The target is a DUF2249 domain-containing protein from Motiliproteus, possibly a single domain of it.

Target sequence: MLDPDRLDAIELDVSELEPPEPLLEVFKALCQLPAGHRLQVTHRRIPYPLFEMLALSGYHHRYEQQLQQVLIQIWPGDSADPDALARLVSAAGPCE

Starting nanobody, numbered sequentially along the chain: DVQLVESGGGSVQAGGSLRLSCAASGKYSKIYMMGWFRQAPGKEREGVAAGLRFNGKAYYADSVKGRFTVSLDNAENTVYLQMNSLKPEDTALYYCAASSDLLGDVFDPDSYQYWGQGTQVTVSS

All structures and changes in binding described here come from computer predictions, with no laboratory measurement behind them.

The first design changes the binder's phenylalanine 54 to tyrosine. Phe54 sits in CDR2 and rests against Glu52, Met53 and Leu56 on a target helix. The variant is predicted to bind the target less well than the starting nanobody, which remains the working design. Tyr54 keeps these neighbors and adds a backbone hydrogen bond to Glu52, but the binder's Tyr32 loses its packing against target Leu23 and Val89. Accommodating the extra hydroxyl may shift the binder at the expense of contacts elsewhere.

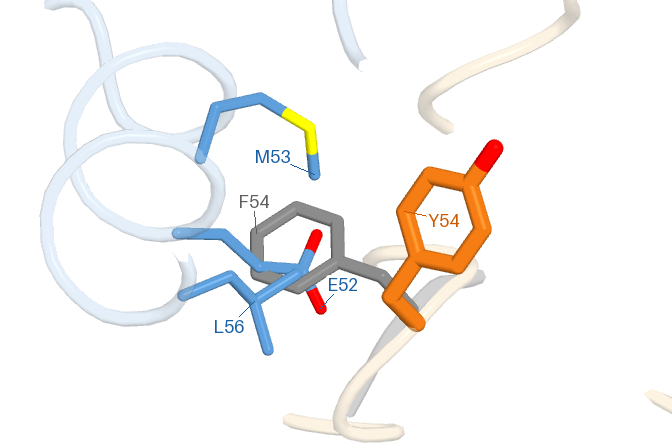
Phenylalanine 54 to tyrosine beside target Glu52, Met53 and Leu56, with the old binder laid onto the new pose, the old side chain gray, the new one orange and target residues blue. Throughout, dashed lines are the polar contacts of just the one model drawn; only those that persist from model to model count as bonds in the text.

Next, the binder's leucine 103 changes to proline. This CDR3 leucine nestles among target Pro22, Leu23, His43, Pro47 and Leu50, and its backbone hydrogen-bonds to His43. With proline in place, the binder is predicted to hold the target far more loosely. No reliable bound arrangement emerges, so there are no new contacts to read. Proline probably cannot fill the largely nonpolar pocket as leucine does, and it also constrains the backbone.

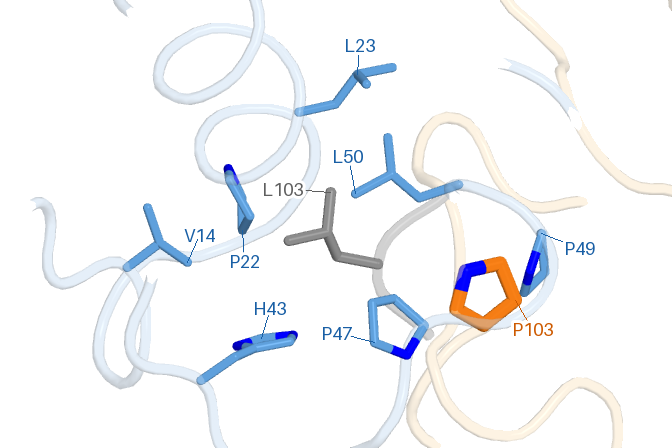
Leucine 103 to proline, laid onto the earlier design's pose, among target Pro22, Leu23, His43, Pro47 and Leu50.

Another design changes the binder's phenylalanine 54 to glutamate, replacing the ring that lies against target Glu52, Met53 and Leu56. Its predicted binding parallels that of the working design, which stays as it is. Glu54 touches Met53, Leu56 and Leu88, and the binder's Tyr59 and Leu102 gain contacts, while the salt bridge from binder Lys57 to target Glu52 and the hydrogen bond from binder Asp101 to target Leu23 disappear. Gains and losses may cancel, and an aromatic ring seems dispensable here.

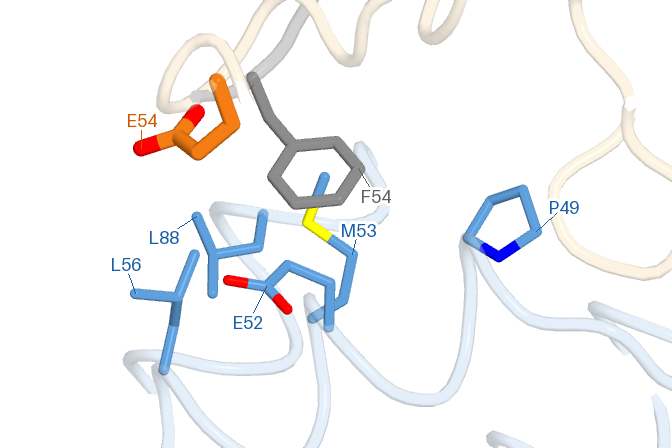
Phenylalanine 54 to glutamate, with target Glu52, Met53, Leu56 and Leu88.

In CDR3, the binder's leucine 102 changes to proline. The leucine touches target Leu23, Pro49, Leu50 and Met53, and shares a backbone-to-backbone hydrogen bond with Leu50. The proline variant is predicted to underperform the working design. It keeps that bond but loses side-chain contact with Pro49 and Leu50, and neighboring Asp101 loses its hydrogen bond to target Leu23. New contacts with target Tyr48 apparently do not make up for the poorer coverage of this hydrophobic patch.

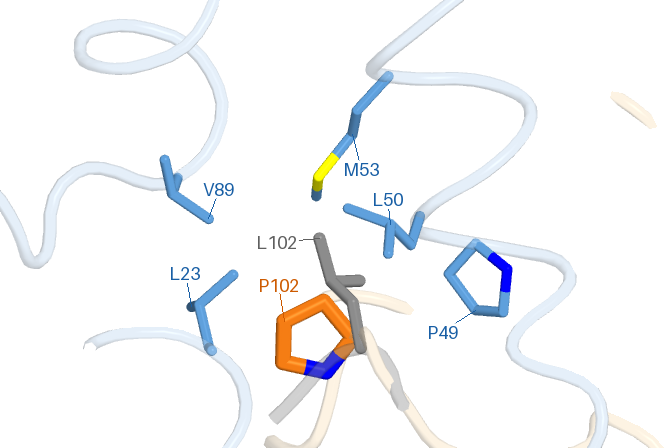
Leucine 102 to proline, with target Leu23, Pro49, Leu50 and Met53.

One position earlier, the binder's aspartate 101 changes to asparagine. Asp101 lies along target Pro19, Pro20 and Pro22 and hydrogen-bonds to the backbone of Leu23. For this variant, the expected strength of binding shrinks sharply, and the prediction cannot place the binder with confidence. The two side chains are nearly the same size, so charge is the likely issue. Leu23 lies near the start of a helix, where exposed backbone NH groups favor a negatively charged partner.

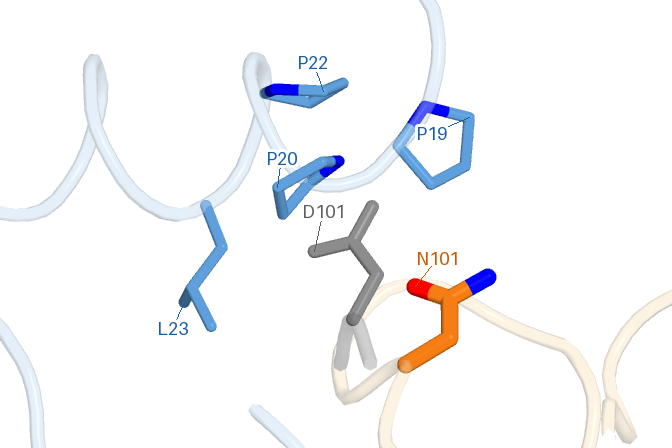
Aspartate 101 to asparagine, with target Pro19, Pro20, Pro22 and Leu23.

In CDR2, the binder's leucine 52 changes to phenylalanine. The leucine sits against target Pro49 and Glu52. The variant probably binds the target far worse than the working design, by prediction, and it has no dependable modelled position on the target. Both residues are hydrophobic, which points to shape: a broad, rigid ring may not fit the space that leucine occupies against the helix.

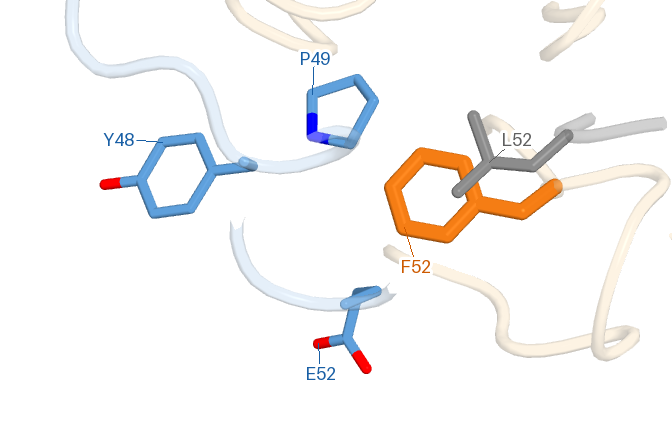
Leucine 52 to phenylalanine, with target Tyr48, Pro49 and Glu52.

In CDR1, the binder's tyrosine 32 changes to lysine. Tyr32 touches target Leu23 and Val89 and hydrogen-bonds to the backbone of Val89. With lysine there, the binder is predicted to bind more tightly, and this becomes the working design. Lys32 makes the same contacts, so they do not explain the gain. Its carbon chain can lie against nonpolar residues as the ring does, and its positive tip may suit a backbone carbonyl near the end of a helix better than a hydroxyl.

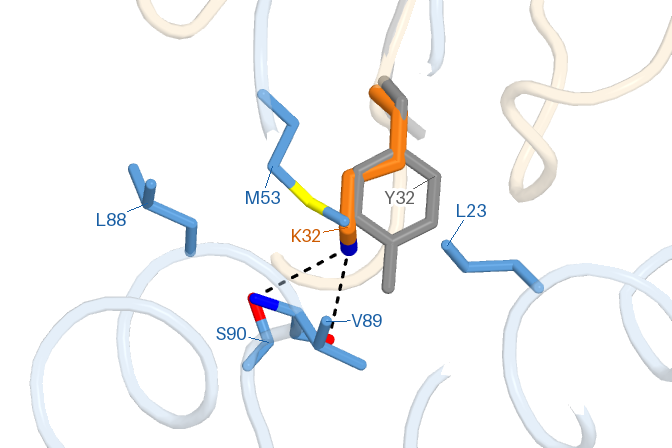
Tyrosine 32 to lysine, with target Leu23, Leu88, Val89 and Ser90.

With Lys32 carried forward, the binder's leucine 52 changes to phenylalanine, at the position facing target Pro49 and Glu52. This variant's predicted binding falls far below the working design's. Once more the complex is too uncertain to give contacts, which suggests that the change in CDR1 makes no extra room for a ring here.

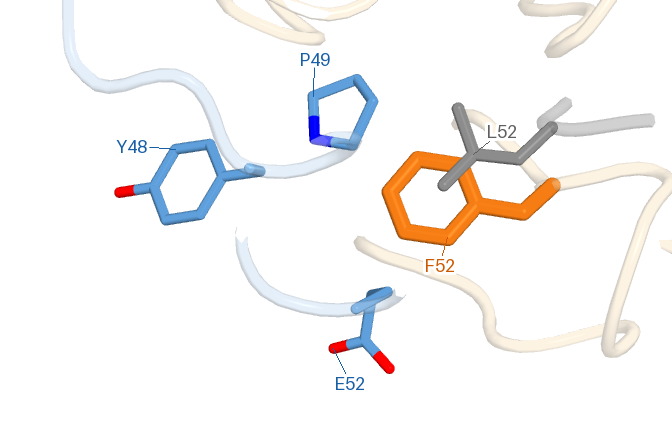
Leucine 52 to phenylalanine in the Lys32 binder, with target Tyr48, Pro49 and Glu52.

The next design changes the binder's serine 100 to tyrosine. This small CDR3 residue only grazes target Pro20 and Leu23. The binder with tyrosine is predicted to underperform the working design by a wide margin. Tyr100 reaches target Pro19, but the binder's Lys32 no longer lies against Leu23 and Val89, and its Lys57 loses the salt bridge to Glu52. The bulky ring may prop the binder away from the surface, trading established contacts for a new one.

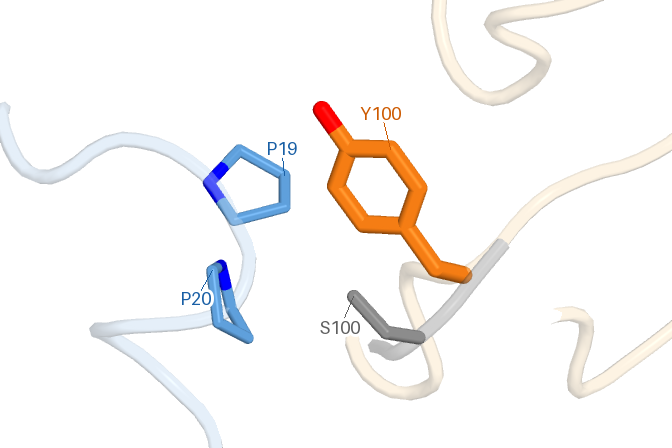
Serine 100 to tyrosine, with target Pro19 and Pro20.

The binder's aspartate 101 then changes to asparagine in the Lys32 background. This is the aspartate that runs along the target's proline-rich loop and bonds to the Leu23 backbone. The predicted strength of binding drops steeply, and no trustworthy complex forms. The same result in both backgrounds supports the idea that a neutral amide cannot stand in for the carboxylate.

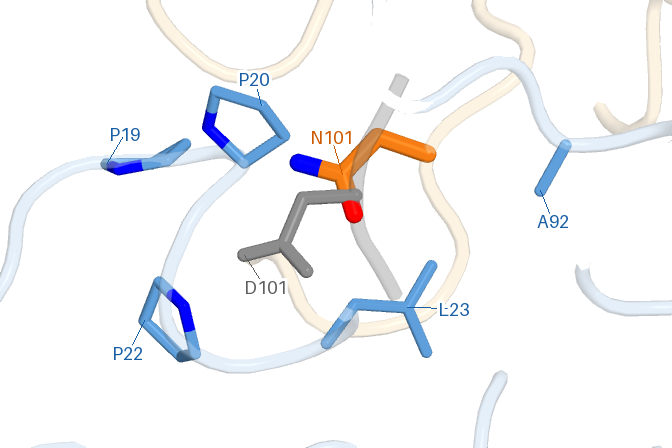
Aspartate 101 to asparagine in the Lys32 binder, with target Pro19, Pro20, Pro22 and Leu23.

A further design changes the binder's leucine 103 to valine, in the pocket lined by target Pro22, Leu23, His43, Pro47 and Leu50. The variant is expected to bind the target far worse, and its placement is unresolved. Valine is hydrophobic and lacks proline's backbone ring, but it is shorter than leucine and branches closer to the main chain. The pocket therefore seems to need leucine's reach and shape as well as its nonpolar character.

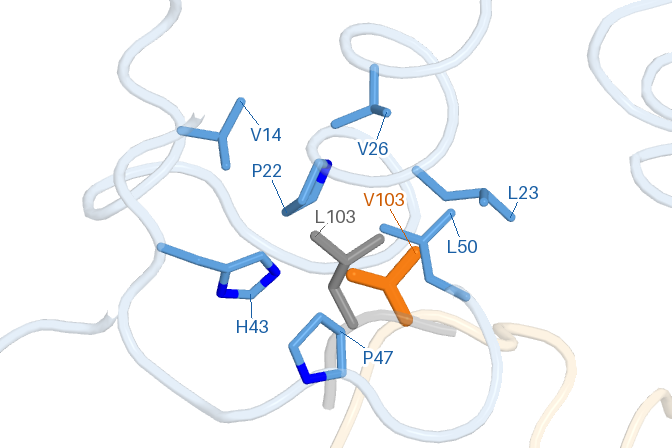
Leucine 103 to valine, with target Pro22, Leu23, Val26, His43, Pro47 and Leu50.

Next door in CDR3, the binder's glycine 104 changes to isoleucine. With no side chain, the glycine makes only glancing contact with target Arg45 and Pro49. Once isoleucine is in place, the binder is predicted to grip the target more tightly, and this becomes the working design. Ile104 settles against Pro49, and the binder's Leu103 now also reaches target Val26. The new side chain probably covers spare nonpolar surface, and it may steady the loop so that Leu103 sits deeper.

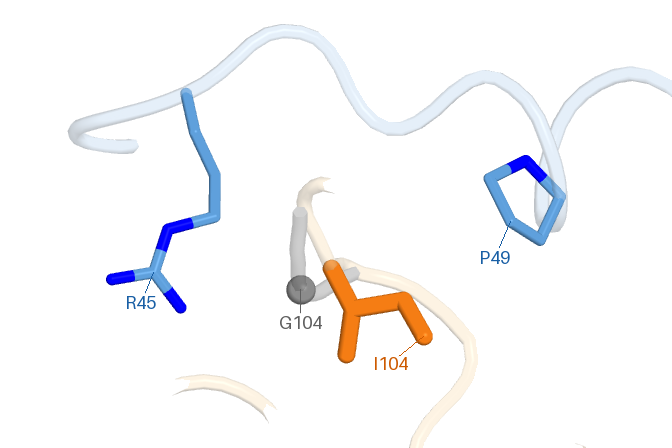
Glycine 104 to isoleucine, with target Arg45 and Pro49.

With Lys32 and Ile104 both retained, the binder's aspartate 110 changes to serine. This CDR3 residue has no consistent contact with the target. The variant's predicted binding is on a par with the working design's, and the change is not kept. Ser110 just brushes target Arg45. The position seems too peripheral for the loss of its charge to matter much.

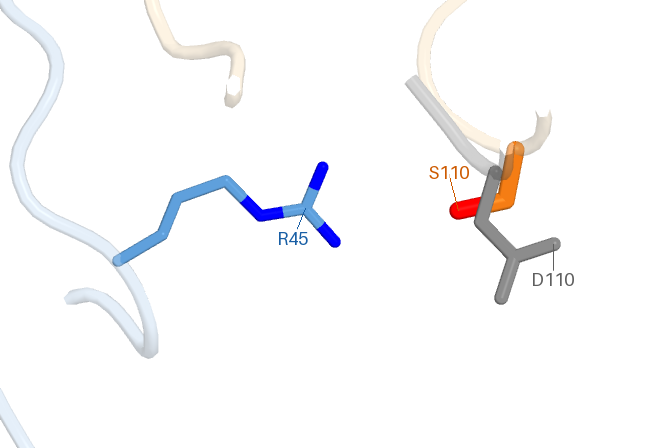
Aspartate 110 to serine, with target Arg45.

Back in CDR2, the binder's phenylalanine 54 changes to tyrosine. In the working design, its ring touches target Leu88 as well as Glu52, Met53 and Leu56. The binder with tyrosine is predicted to fall short of the working design. Tyr54 keeps the hydrophobic neighbors but loses Glu52, and the binder's Leu52 comes away from target Pro49. Since glutamate is tolerated here in the starting background, polarity alone is an unlikely cause. The added length of a rigid side chain may be what unsettles nearby contacts.

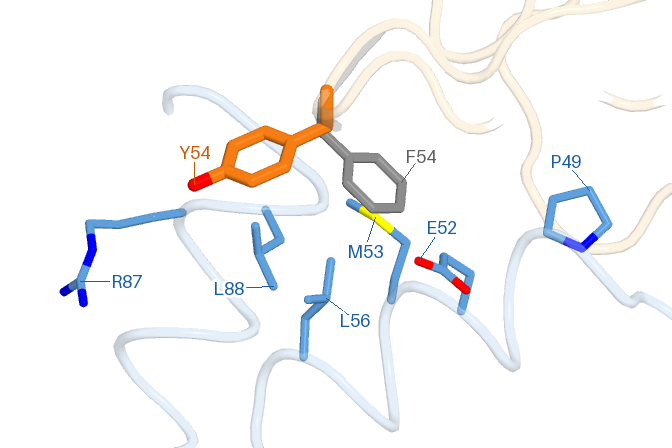
Phenylalanine 54 to tyrosine, with target Pro49, Glu52, Met53, Leu56 and Leu88.

In another design, the binder's leucine 103 changes to glutamine. The leucine now touches target Val26 along with Pro22, Leu23, His43, Pro47 and Leu50. For this variant, the computed strength of binding falls a long way, with no convincing bound arrangement. Glutamine has enough length, but its amide would probably be buried among mostly nonpolar residues, giving up hydrogen bonds to water for little in return.

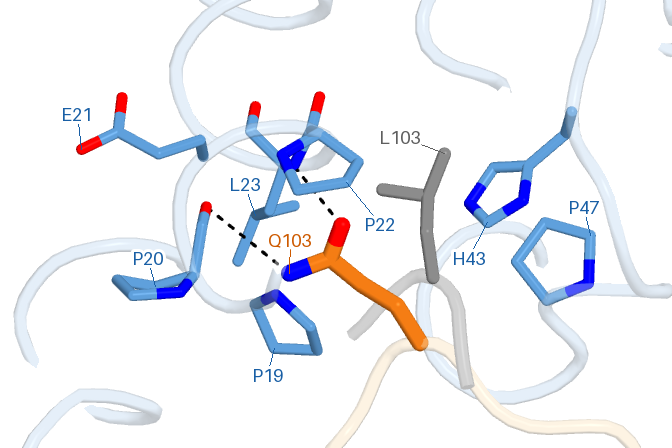
Leucine 103 to glutamine, with target Pro22, Leu23, His43 and Pro47.

The binder's serine 100 next changes to asparagine, at the spot that lightly meets target Pro20 and Leu23. The variant is predicted to bind about as well as the working design, which keeps its serine. Asn100 makes firmer contact with Pro20, and the rest of the interface holds. Taken with the tyrosine result, this suggests room for a slightly larger side chain but not for a bulky ring.

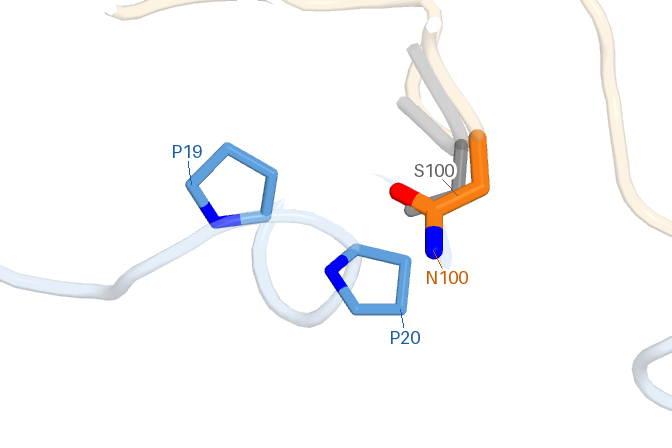
Serine 100 to asparagine, with target Pro19 and Pro20.

The binder's leucine 103 changes to proline, this time beside Ile104. The leucine fills the pocket around target Leu23, Val26 and Leu50 and makes a backbone hydrogen bond to His43. With proline substituted, the modelled binding is far looser, and the binder again finds no clear position. Lys32 and Ile104 apparently cannot compensate for a poorly filled pocket.

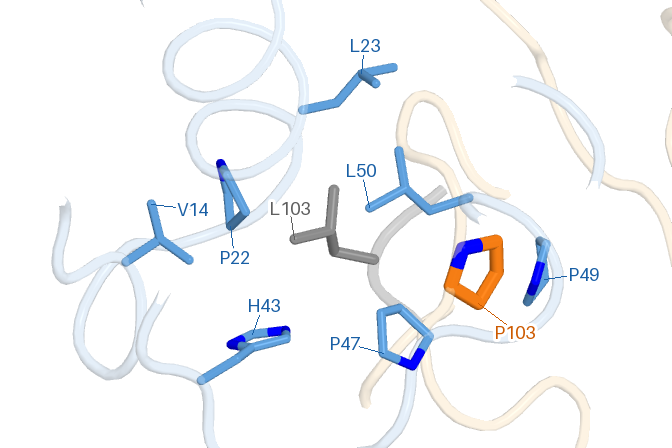
Leucine 103 to proline in the Lys32 and Ile104 binder, laid onto the earlier design's pose, among target Pro22, Leu23, His43, Pro47 and Leu50.

The binder's isoleucine 104, which rests on target Pro49, changes to asparagine. This variant's predicted binding trails the working design's, so isoleucine stays. Asn104 skims the target from Arg45 through Pro49 without settling against any residue. As with glycine, the likely shortfall is the lack of a nonpolar side chain to cover the proline ring.

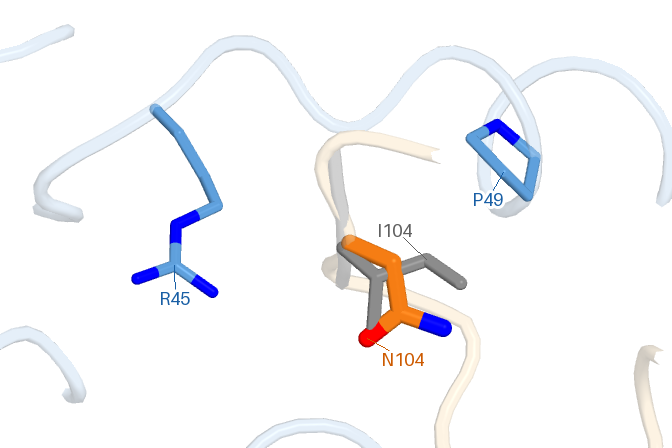
Isoleucine 104 to asparagine, with target Arg45 and Pro49.

The best design overall carries two changes, tyrosine 32 to lysine and glycine 104 to isoleucine. It is predicted to bind far better than the starting nanobody, and its interface is modelled with confidence.

Final sequence: DVQLVESGGGSVQAGGSLRLSCAASGKYSKIKMMGWFRQAPGKEREGVAAGLRFNGKAYYADSVKGRFTVSLDNAENTVYLQMNSLKPEDTALYYCAASSDLLIDVFDPDSYQYWGQGTQVTVSS

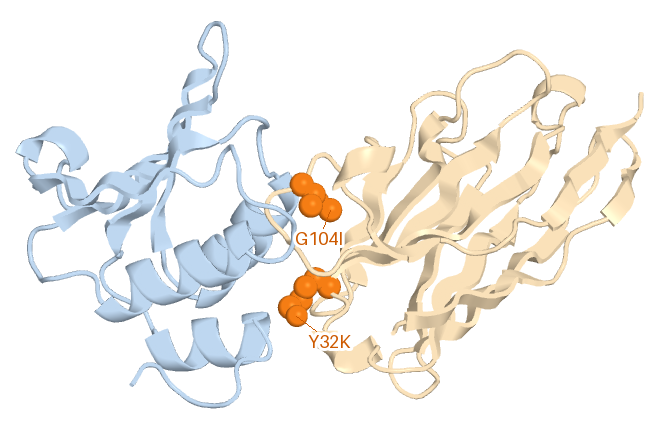
The whole final complex, with the target pale blue, the binder pale orange and the changed side chains, Lys32 and Ile104, as orange spheres.

The predictions favor a binder built around CDR3 positions 101 to 104. They call for aspartate at 101 to meet the backbone of target Leu23, leucine at 102 to cover Leu23, Pro49, Leu50 and Met53, and leucine at 103 to fill the pocket between Pro22, Val26, His43, Pro47 and Leu50. At 104 they favor a hydrophobic side chain such as isoleucine against Pro49.

Around this core, they prefer lysine to tyrosine at binder position 32, near target Val89, and leucine to phenylalanine at 52. Salt bridges from binder Lys57 to target Glu52 and from binder Asp108 to target Arg45 are present in the final model, though neither binder residue is varied. There is some freedom at binder positions 54, 100 and 110, which accept glutamate, asparagine and serine respectively, with no predicted gain.

The changes predicted to cost most are neutralizing Asp101, shortening Leu103 or making it polar, and placing an aromatic ring at 52 or 100. Proline at 102, tyrosine at 54 and asparagine in place of Ile104 carry smaller but clear predicted penalties.